Biochemist: Which surface does this 85-residue minibinder cover on large ribosomal subunit protein eL33 from Methanopyrus kandleri?

Target: MSEVKRGVIVNYRMGRHTQDPRQCIIEFEGVESRSEAAQLIGKEVIWKHPETGKVIRGKVVDTHGNNGAVRVRFERGLPGQALGTEVTLK

Starting binder: EPPPPSPIVIKIMFRHYKRRYRELMRSGGLTRREARRLRREFRRLERMYNNGSLDDPEFRREMGREFKRFYRILERLERLVRERQ

Co-folded model of the target and the binder:
Amino acid sequence: MSEVKRGVIVNYRMGRHTQDPRQCIIEFEGVESRSEAAQLIGKEVIWKHPETGKVIRGKVVDTHGNNGAVRVRFERGLPGQALGTEVTLK
Amino acid sequence: EPPPPSPIVIKIMFRHYKRRYRELMRSGGLTRREARRLRREFRRLERMYNNGSLDDPEFRREMGREFKRFYRILERLERLVRERQ
């Protein structure tokens, strides 16, 4: 409960057919089922730029697939180099 | 230059790409040539992951670059399969 969970931007929702470019697919340490992922809905996610320290906040809006990934909507679109970068769950 | 990815990032990314690789190979939507290429590229990524040390920041940096390369290949092939189906 007090432990900060770490996650990774594993995919963007960007592309010709995306409806919301602020959304990313994120996998969190230890979260490997849809049931576990559903418990994260509504929680805040913090992305911190690895070079500048700039913070962009987001919120878990839904599960993604059956293997524990979640869809997160950020305040702003993440920069194009955010793939494979770390986030934290507040 | 950005810091190398942490070990946990490397682990999560490899697990993620392995799963997408398997799903795409099982989809039935790849041509024979596309499947051979994807298998070759994933086996290269897997060998690098298995043979490197997560304690080595230079390995993690190299692995991060290889993940970005693999992502581009995977995205292109996944898109082609979606468009065929």
């Amino acid at each position: 409960m007090s432990e900060v969970k770490r996650g990774v931007i594993v995919n963007y929702r960007m592309g010709r057919h995306t409806q919301d470019p602020r959304q990313c697919i994120i996998e969190f340490e230890g979260v490997e089922s849809r049931s576990e992922a559903a418990q994260l809905i509504g929680k805040e996610v913090i992305w911190k730029h690895p070079e500048t320290g700039k913070v962009i906040r987001g919120k878990v809006v839904d599960t993604h697939g059956n293997n524990g990934a979640v869809r997160v909507r950020f305040e702003r679109g993440l920069p194009g180099q955010a793939l494979g970068t770390e986030v934290t769950l507040k | 230059e950005p810091p190398p990815p942490s070990p946990i990032v490397i682990k999560i990314m490899f697990r993620h790409y392995k799963r997408r690789y398997r799903e795409l190979m099982r989809s039935g939507g790849l041509t024979r040539r596309e499947a051979r290429r994807l298998r070759r590229e994933f086996r290269r990524l897997e060998r690098m992951y298995n043979n490197g040390s997560l304690d080595d920041p230079e390995f993690r940096r190299e692995m991060g670059r290889e993940f970005k390369r693999f992502y581009r290949i995977l995205e292109r092939l996944e898109r082609l399969v979606r468009e065929r189906q």

Structural biologist: Binder helix 1 lies across a strand bearing target Val8 and Val10, bordered by acidic Glu27, Glu29 and Glu86. Helix 3 reaches target Asn11 and Leu83. All structures and binding outcomes here are computed predictions, not measurements.

Biochemist: Would you keep or drop a design with p.Met13Thr, p.Arg19Tyr and p.Glu75Tyr?

Structural biologist: Drop it; predicted binding probably suffers. Binder Met13 rests against target Val8, Val10 and Gly84, whereas threonine only grazes Val8. Binder Tyr19 forfeits the salt bridge to target Glu27. A hydrogen bond from Tyr75 to the target's Arg16 backbone seems insufficient compensation.

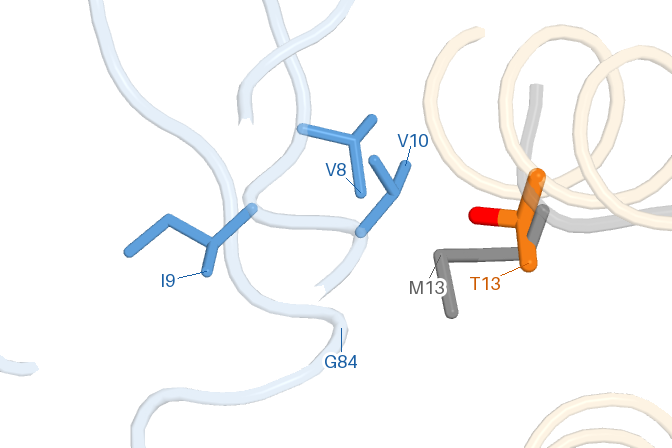
p.Met13Thr near target Val8, Val10 and Gly84, with the old side chain gray, the new orange and target residues blue. Dashes in these pictures mark polar contacts in a single prediction; the text goes by what most predictions agree on, which may be fewer bonds.

Biochemist: Does p.Ile8His with p.Val9Glu lose or gain affinity?

Structural biologist: It loses heavily in the prediction, with no reliable placement. Binder Ile8 originally meets target Arg6 and Glu29, and Val9 meets target Val8 and Glu86. Placing glutamate beside Glu86 may cause repulsion.

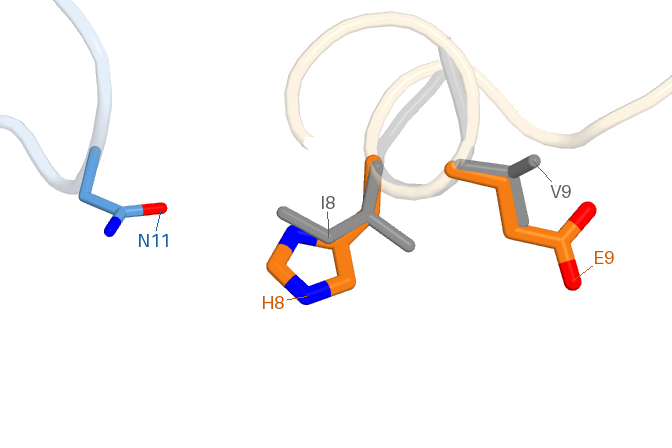
p.Ile8His and p.Val9Glu near target Asn11, with the old binder overlaid on the new pose.

Biochemist: Say whether p.Ile12Leu, p.Met13Asn and p.Glu23Asp raise binding.

Structural biologist: They don't; they lower predicted binding. Binder Leu12 still touches target Val8, but Asn13 trades methionine's nonpolar packing for a hydrogen bond to the target's Gly84 backbone, plausibly a poor exchange. Binder Asp23 loses a faint contact with target Asn67.

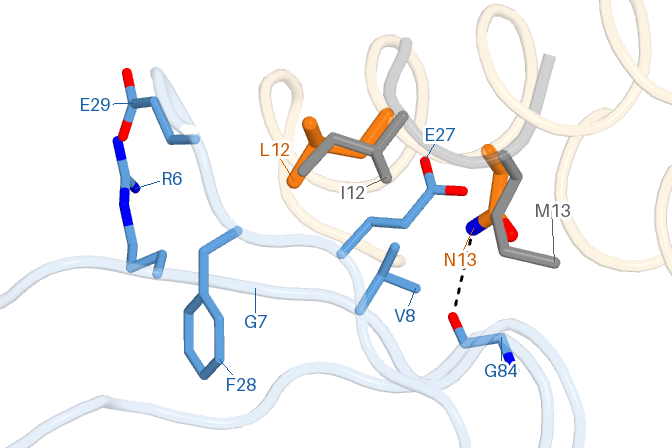
p.Ile12Leu and p.Met13Asn near target Gly7, Val8 and Gly84.

Biochemist: Does a design with p.Pro3Val, p.Ile12Leu and p.Arg20Gln outperform the running best?

Structural biologist: No, it is predicted to underperform. Binder Leu12 reaches more of the target and Gln20 stays peripheral, but the tail leaves target Pro50 and Glu51. Proline's rigidity may help position that tail.

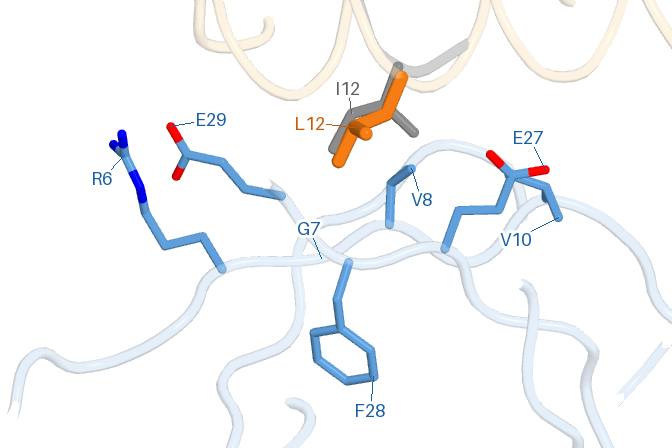
p.Ile12Leu near target Gly7, Val8, Phe28 and Glu29.

Biochemist: Keep or drop p.Arg19Ser with p.Tyr71Phe?

Structural biologist: Drop it; modelled binding suffers. Serine hydrogen-bonds to target Asn67 but cannot replace the salt bridge to Glu27. Phenylalanine retains target Leu83 but lacks the hydroxyl for bonding to Asn11. Either loss could matter.

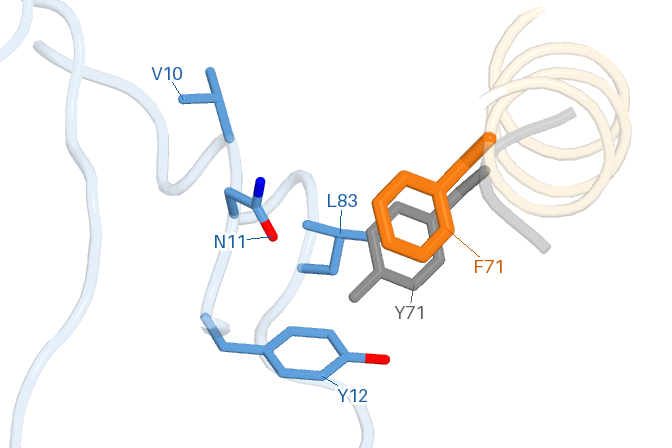
p.Tyr71Phe near target Asn11, Tyr12 and Leu83.

Biochemist: Is affinity lost or gained with p.Val9Met, p.Ile12Phe and p.Glu75Ala?

Structural biologist: Much is lost, by prediction, and the pose becomes uncertain. Binder Val9 and Ile12 both sit against target Val8, where larger side chains may not fit. Binder Glu75 has only a glancing contact with target Asn11 to lose.

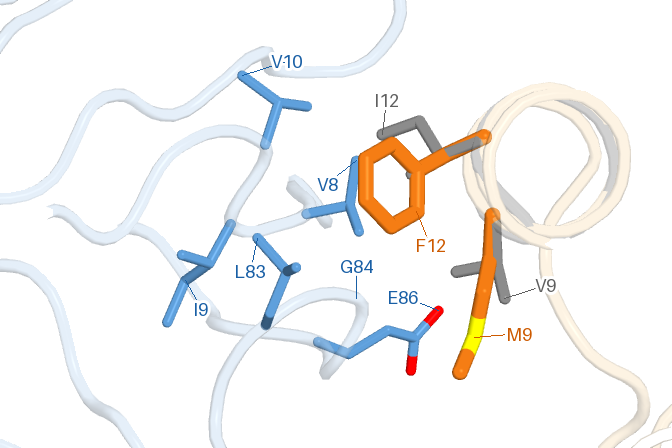
p.Ile12Phe and p.Val9Met near target Val8, Val10 and Glu86, with the old binder overlaid on the new pose.

Biochemist: Say whether p.Glu1Gly, p.Glu58Arg and p.Tyr71Arg raise binding.

Structural biologist: They do in the prediction, and all three enter the running best. Binder Arg71 keeps tyrosine's contacts with target Asn11 and Leu83 and adds a hydrogen bond to the Val10 backbone. That may explain the gain, since binder Gly1 and Arg58 hardly engage the target, but no change is isolated.

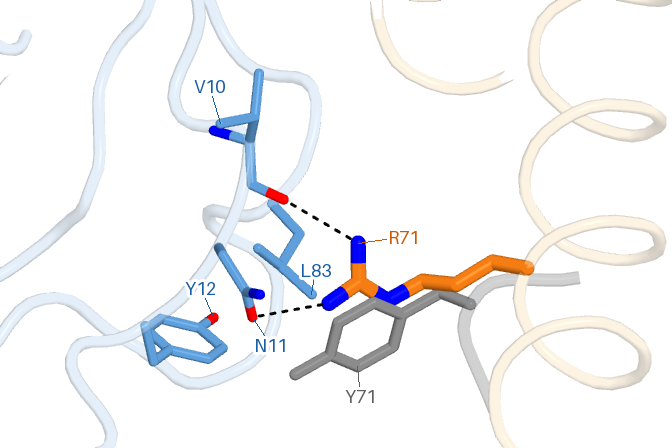
p.Tyr71Arg near target Val10, Asn11 and Leu83.

Biochemist: Is it fair to say p.Gly1Glu with p.Arg71Ala outperforms that design?

Structural biologist: No, its computed binding is far weaker. Alanine loses the contacts with target Val10, Asn11 and Leu83. Binder Glu1 gains a backbone hydrogen bond to target Glu51, so the shortened side chain at 71 looks the likelier cause.

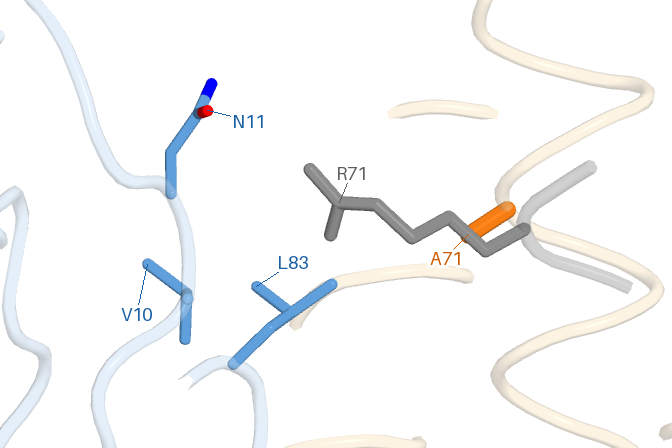
p.Arg71Ala near target Val10, Asn11 and Leu83.

Biochemist: Would you keep p.Val9Ala with p.Arg71His?

Structural biologist: Drop it; predicted binding suffers. Alanine only brushes target Val8 and Gly84, while histidine retains target Leu83 without arginine's hydrogen bonds. Both helices seem to lose some grip.

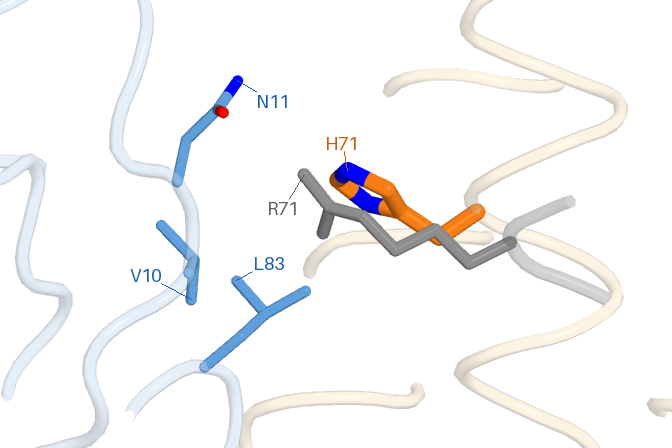
p.Arg71His near target Val10, Asn11 and Leu83.

Biochemist: Does p.Ser6His with p.Ile8Lys lose or gain affinity?

Structural biologist: It loses predicted affinity, although lysine forms salt bridges with target Glu3 and Glu29. Binder position 6 switches its hydrogen bond from target Glu86 to Arg6, and binder Arg71 loses its hydrogen bonds. Exposed salt bridges often add little because water competes for the charges.

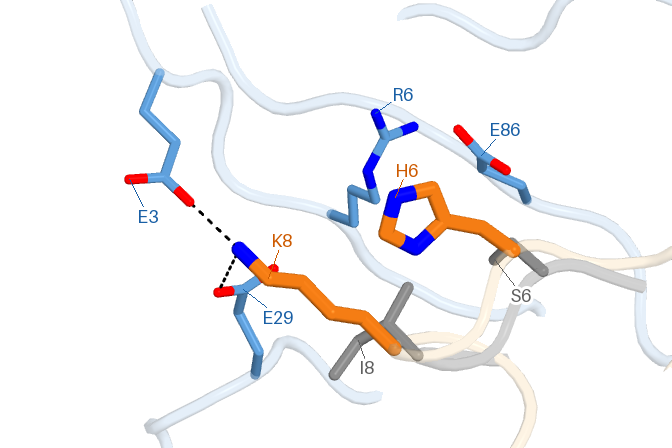
p.Ile8Lys and p.Ser6His near target Glu3, Arg6, Glu29 and Glu86.

Biochemist: Do p.Pro2Arg, p.Ile8Lys, p.Met13Leu and p.His16Tyr raise binding?

Structural biologist: They don't; predicted binding falls sharply, leaving no dependable pose. In the running best, His16 touches target Val10 and hydrogen-bonds to Glu27. Tyrosine may be too large there, but the other changes also alter residues contacting target Glu51, Arg6 and Val8.

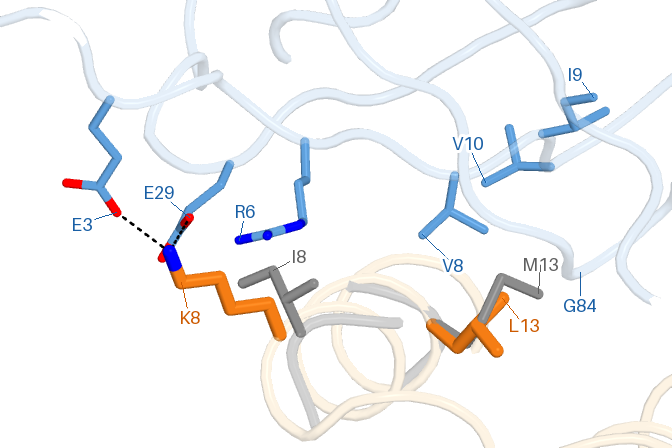
p.Ile8Lys and p.Met13Leu near target Arg6, Val8, Glu29 and Gly84.

Biochemist: Does p.Ile12Asn with p.His16Met outperform the running best?

Structural biologist: No, it is predicted to fall far behind, and its placement is unresolved. Binder Ile12 covers target Val8 and its neighbors, a job that polar asparagine probably does poorly. Methionine cannot reproduce histidine's hydrogen bond to target Glu27.

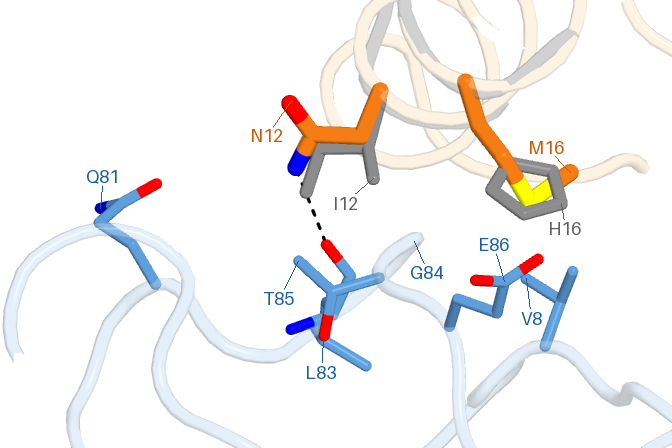
p.Ile12Asn and p.His16Met near target Val8, Leu83 and Gly84, with the old binder overlaid on the new pose.

Biochemist: Keep or drop p.Val9Arg, p.Ile12Asn, p.Arg19Gln and p.Arg71Ile?

Structural biologist: Drop them; modelled binding suffers greatly. The new contacts are too uncertain to read. Presumably, polar groups over target Val8 compound the loss of the charge facing target Glu27 and the donor facing Asn11.

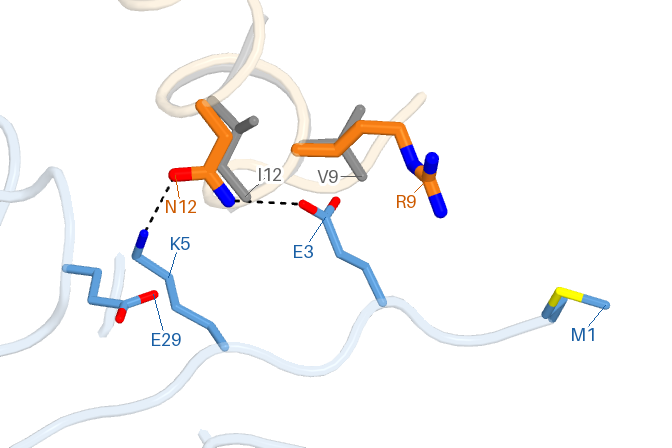
p.Ile12Asn and p.Val9Arg near target Glu3, Lys5 and Glu29, with the old binder overlaid on the new pose.

Biochemist: Does p.Ile8Leu with p.Leu74Ile lose or gain affinity?

Structural biologist: It gains slightly in the prediction and becomes the running best. Binder Leu8 keeps target Arg6 and Glu29, while Ile74 has no lasting target contact. Subtle repacking may help: binder Val9 now reaches target Gly84, and Met13 regains target Val10.

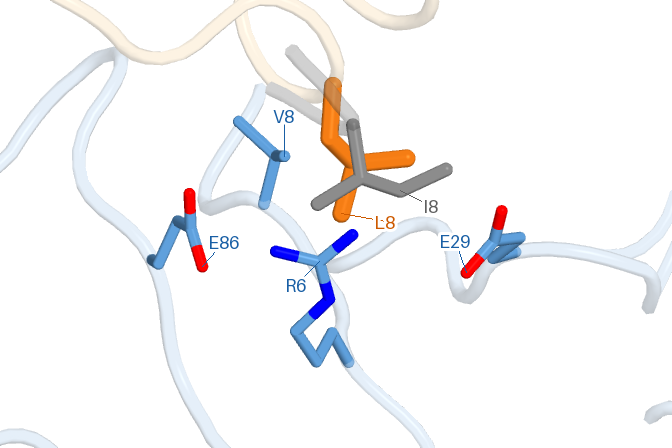
p.Ile8Leu near target Arg6 and Glu29.

Biochemist: Say whether p.Val9Thr, p.Leu24Ala, p.Asp55Glu and p.Glu62Arg raise binding.

Structural biologist: They don't; they lower computed binding. Threonine preserves valine's packing on target Val8 and Gly84 and hydrogen-bonds to Glu86. The other changes lie off the interface, so the contacts don't readily explain the decline.

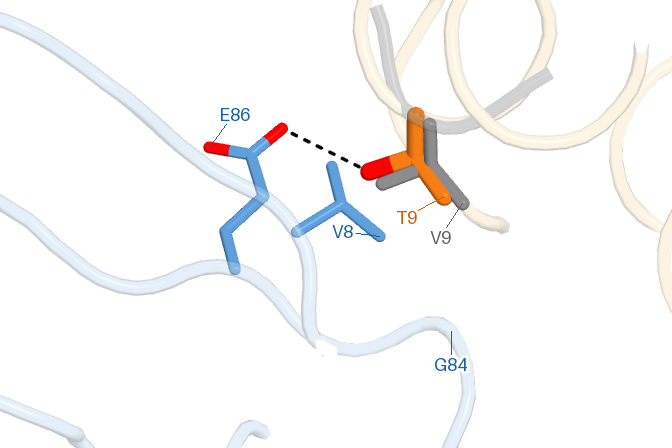
p.Val9Thr near target Val8, Gly84 and Glu86.

Biochemist: Does a design with p.Gly1Lys, p.Met13Leu, p.His16Asn and p.Arg19Val outperform the running best?

Structural biologist: No, it underperforms by a wide predicted margin. Binder Asn16 still bonds to target Glu27, but Val19 gives up that salt bridge. Binder Leu13 misses target Val10, and the tail releases target Pro50 and Glu51. These losses may add up.

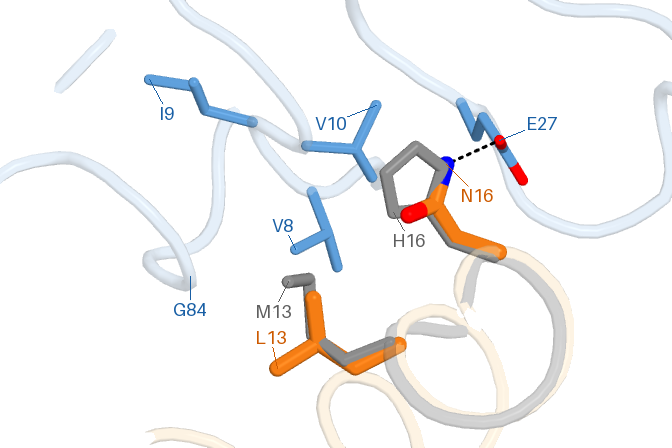
p.Met13Leu and p.His16Asn near target Val8, Val10, Glu27 and Gly84.

Biochemist: Would you keep or drop p.Val9Ala, p.Lys68His and p.Arg71His?

Structural biologist: Either way; predicted binding hardly shifts, so the running best stays. Binder Ala9 retains target Val8, and His71 loses the bond to target Asn11. Binder His68 adds packing against target Leu83, perhaps offsetting what the other two changes cost in their earlier pairing, though the background differs too.

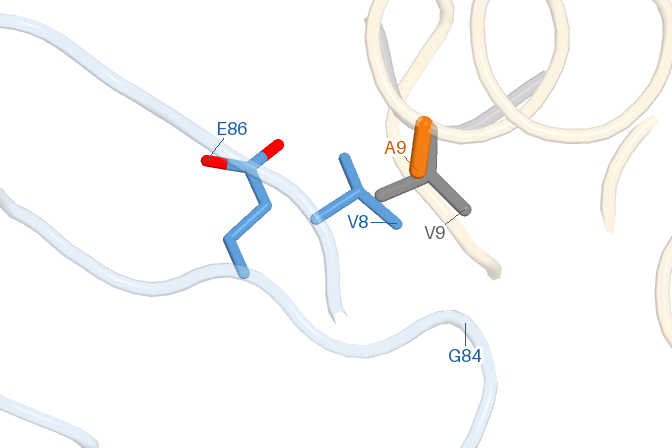
p.Val9Ala near target Val8, Gly84 and Glu86.

Biochemist: Is affinity lost or gained with p.Gly1Phe, p.Met13Ser and p.Arg19Lys?

Structural biologist: A large loss is predicted. Lysine preserves the salt bridge to target Glu27, so suspicion falls elsewhere: serine only skims target Val8, and the binder's tail again leaves target Pro50 and Glu51.

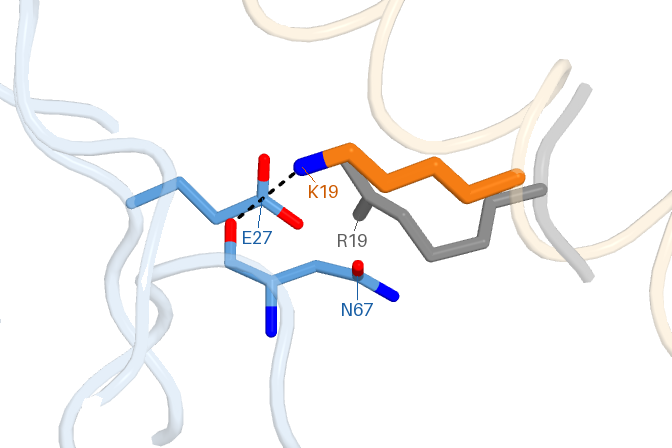
p.Arg19Lys near target Glu27 and Asn67.

Biochemist: Say whether p.Tyr17Leu, p.Asp55Glu, p.Arg71His and p.Leu77Ile raise binding.

Structural biologist: They do in the prediction, and all four carry forward. Binder His71 nestles against target Asn11 and Leu83, while binder Lys68 gains a hydrogen bond to target Gln81. The other changes make no stable target contact but might adjust helix packing. Given its mixed showing elsewhere, histidine cannot take the credit alone.

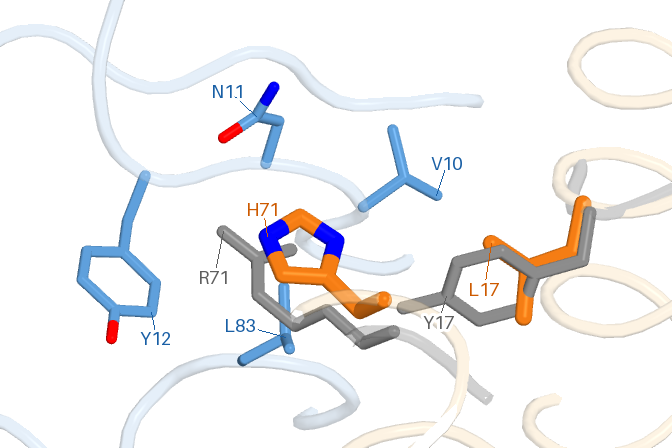
p.Arg71His and p.Tyr17Leu with target Val10, Asn11, Tyr12 and Leu83.

Biochemist: Which design is best overall?

Structural biologist: That one, with far better predicted binding than the start and a confidently modelled interface. It carries p.Glu1Gly, p.Ile8Leu, p.Tyr17Leu, p.Asp55Glu, p.Glu58Arg, p.Tyr71His, p.Leu74Ile and p.Leu77Ile.

Final binder: GPPPPSPLVIKIMFRHLKRRYRELMRSGGLTRREARRLRREFRRLERMYNNGSLEDPRFRREMGREFKRFHRIIERIERLVRERQ

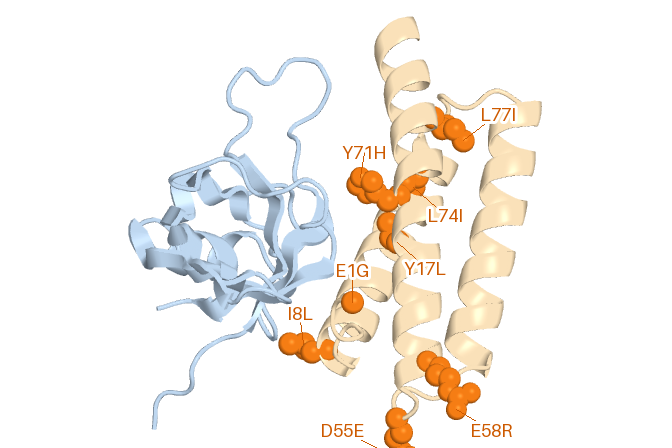
The final complex, with the target pale blue, the binder pale orange and side chains differing from the start as orange spheres.

Biochemist: What does this target want from a binder?

Structural biologist: The predictions favor a nonpolar face on helix 1, with Val9, Ile12 and Met13 covering the patch around target Val8, and Leu8 beside target Arg6 and Glu29. Around it, they favor partners for the acidic rim: binder Ser6 for target Glu86, and binder Arg15, His16 and Arg19 for target Glu27. Binder Pro2 and Pro3 rest on target Glu51 and Pro50. On helix 3, position 71 suits a sizable polar side chain reaching target Asn11 and Leu83, either arginine or, in some settings, histidine, with binder Lys68 bonding to target Gln81.

They disfavor designs with charged or bulky residues at binder position 9, polar or aromatic ones at 12, small polar ones at 13, a replacement for His16, no positive charge at 19, or alanine at 71. Because the changes come in groups, each single-position preference remains an inference.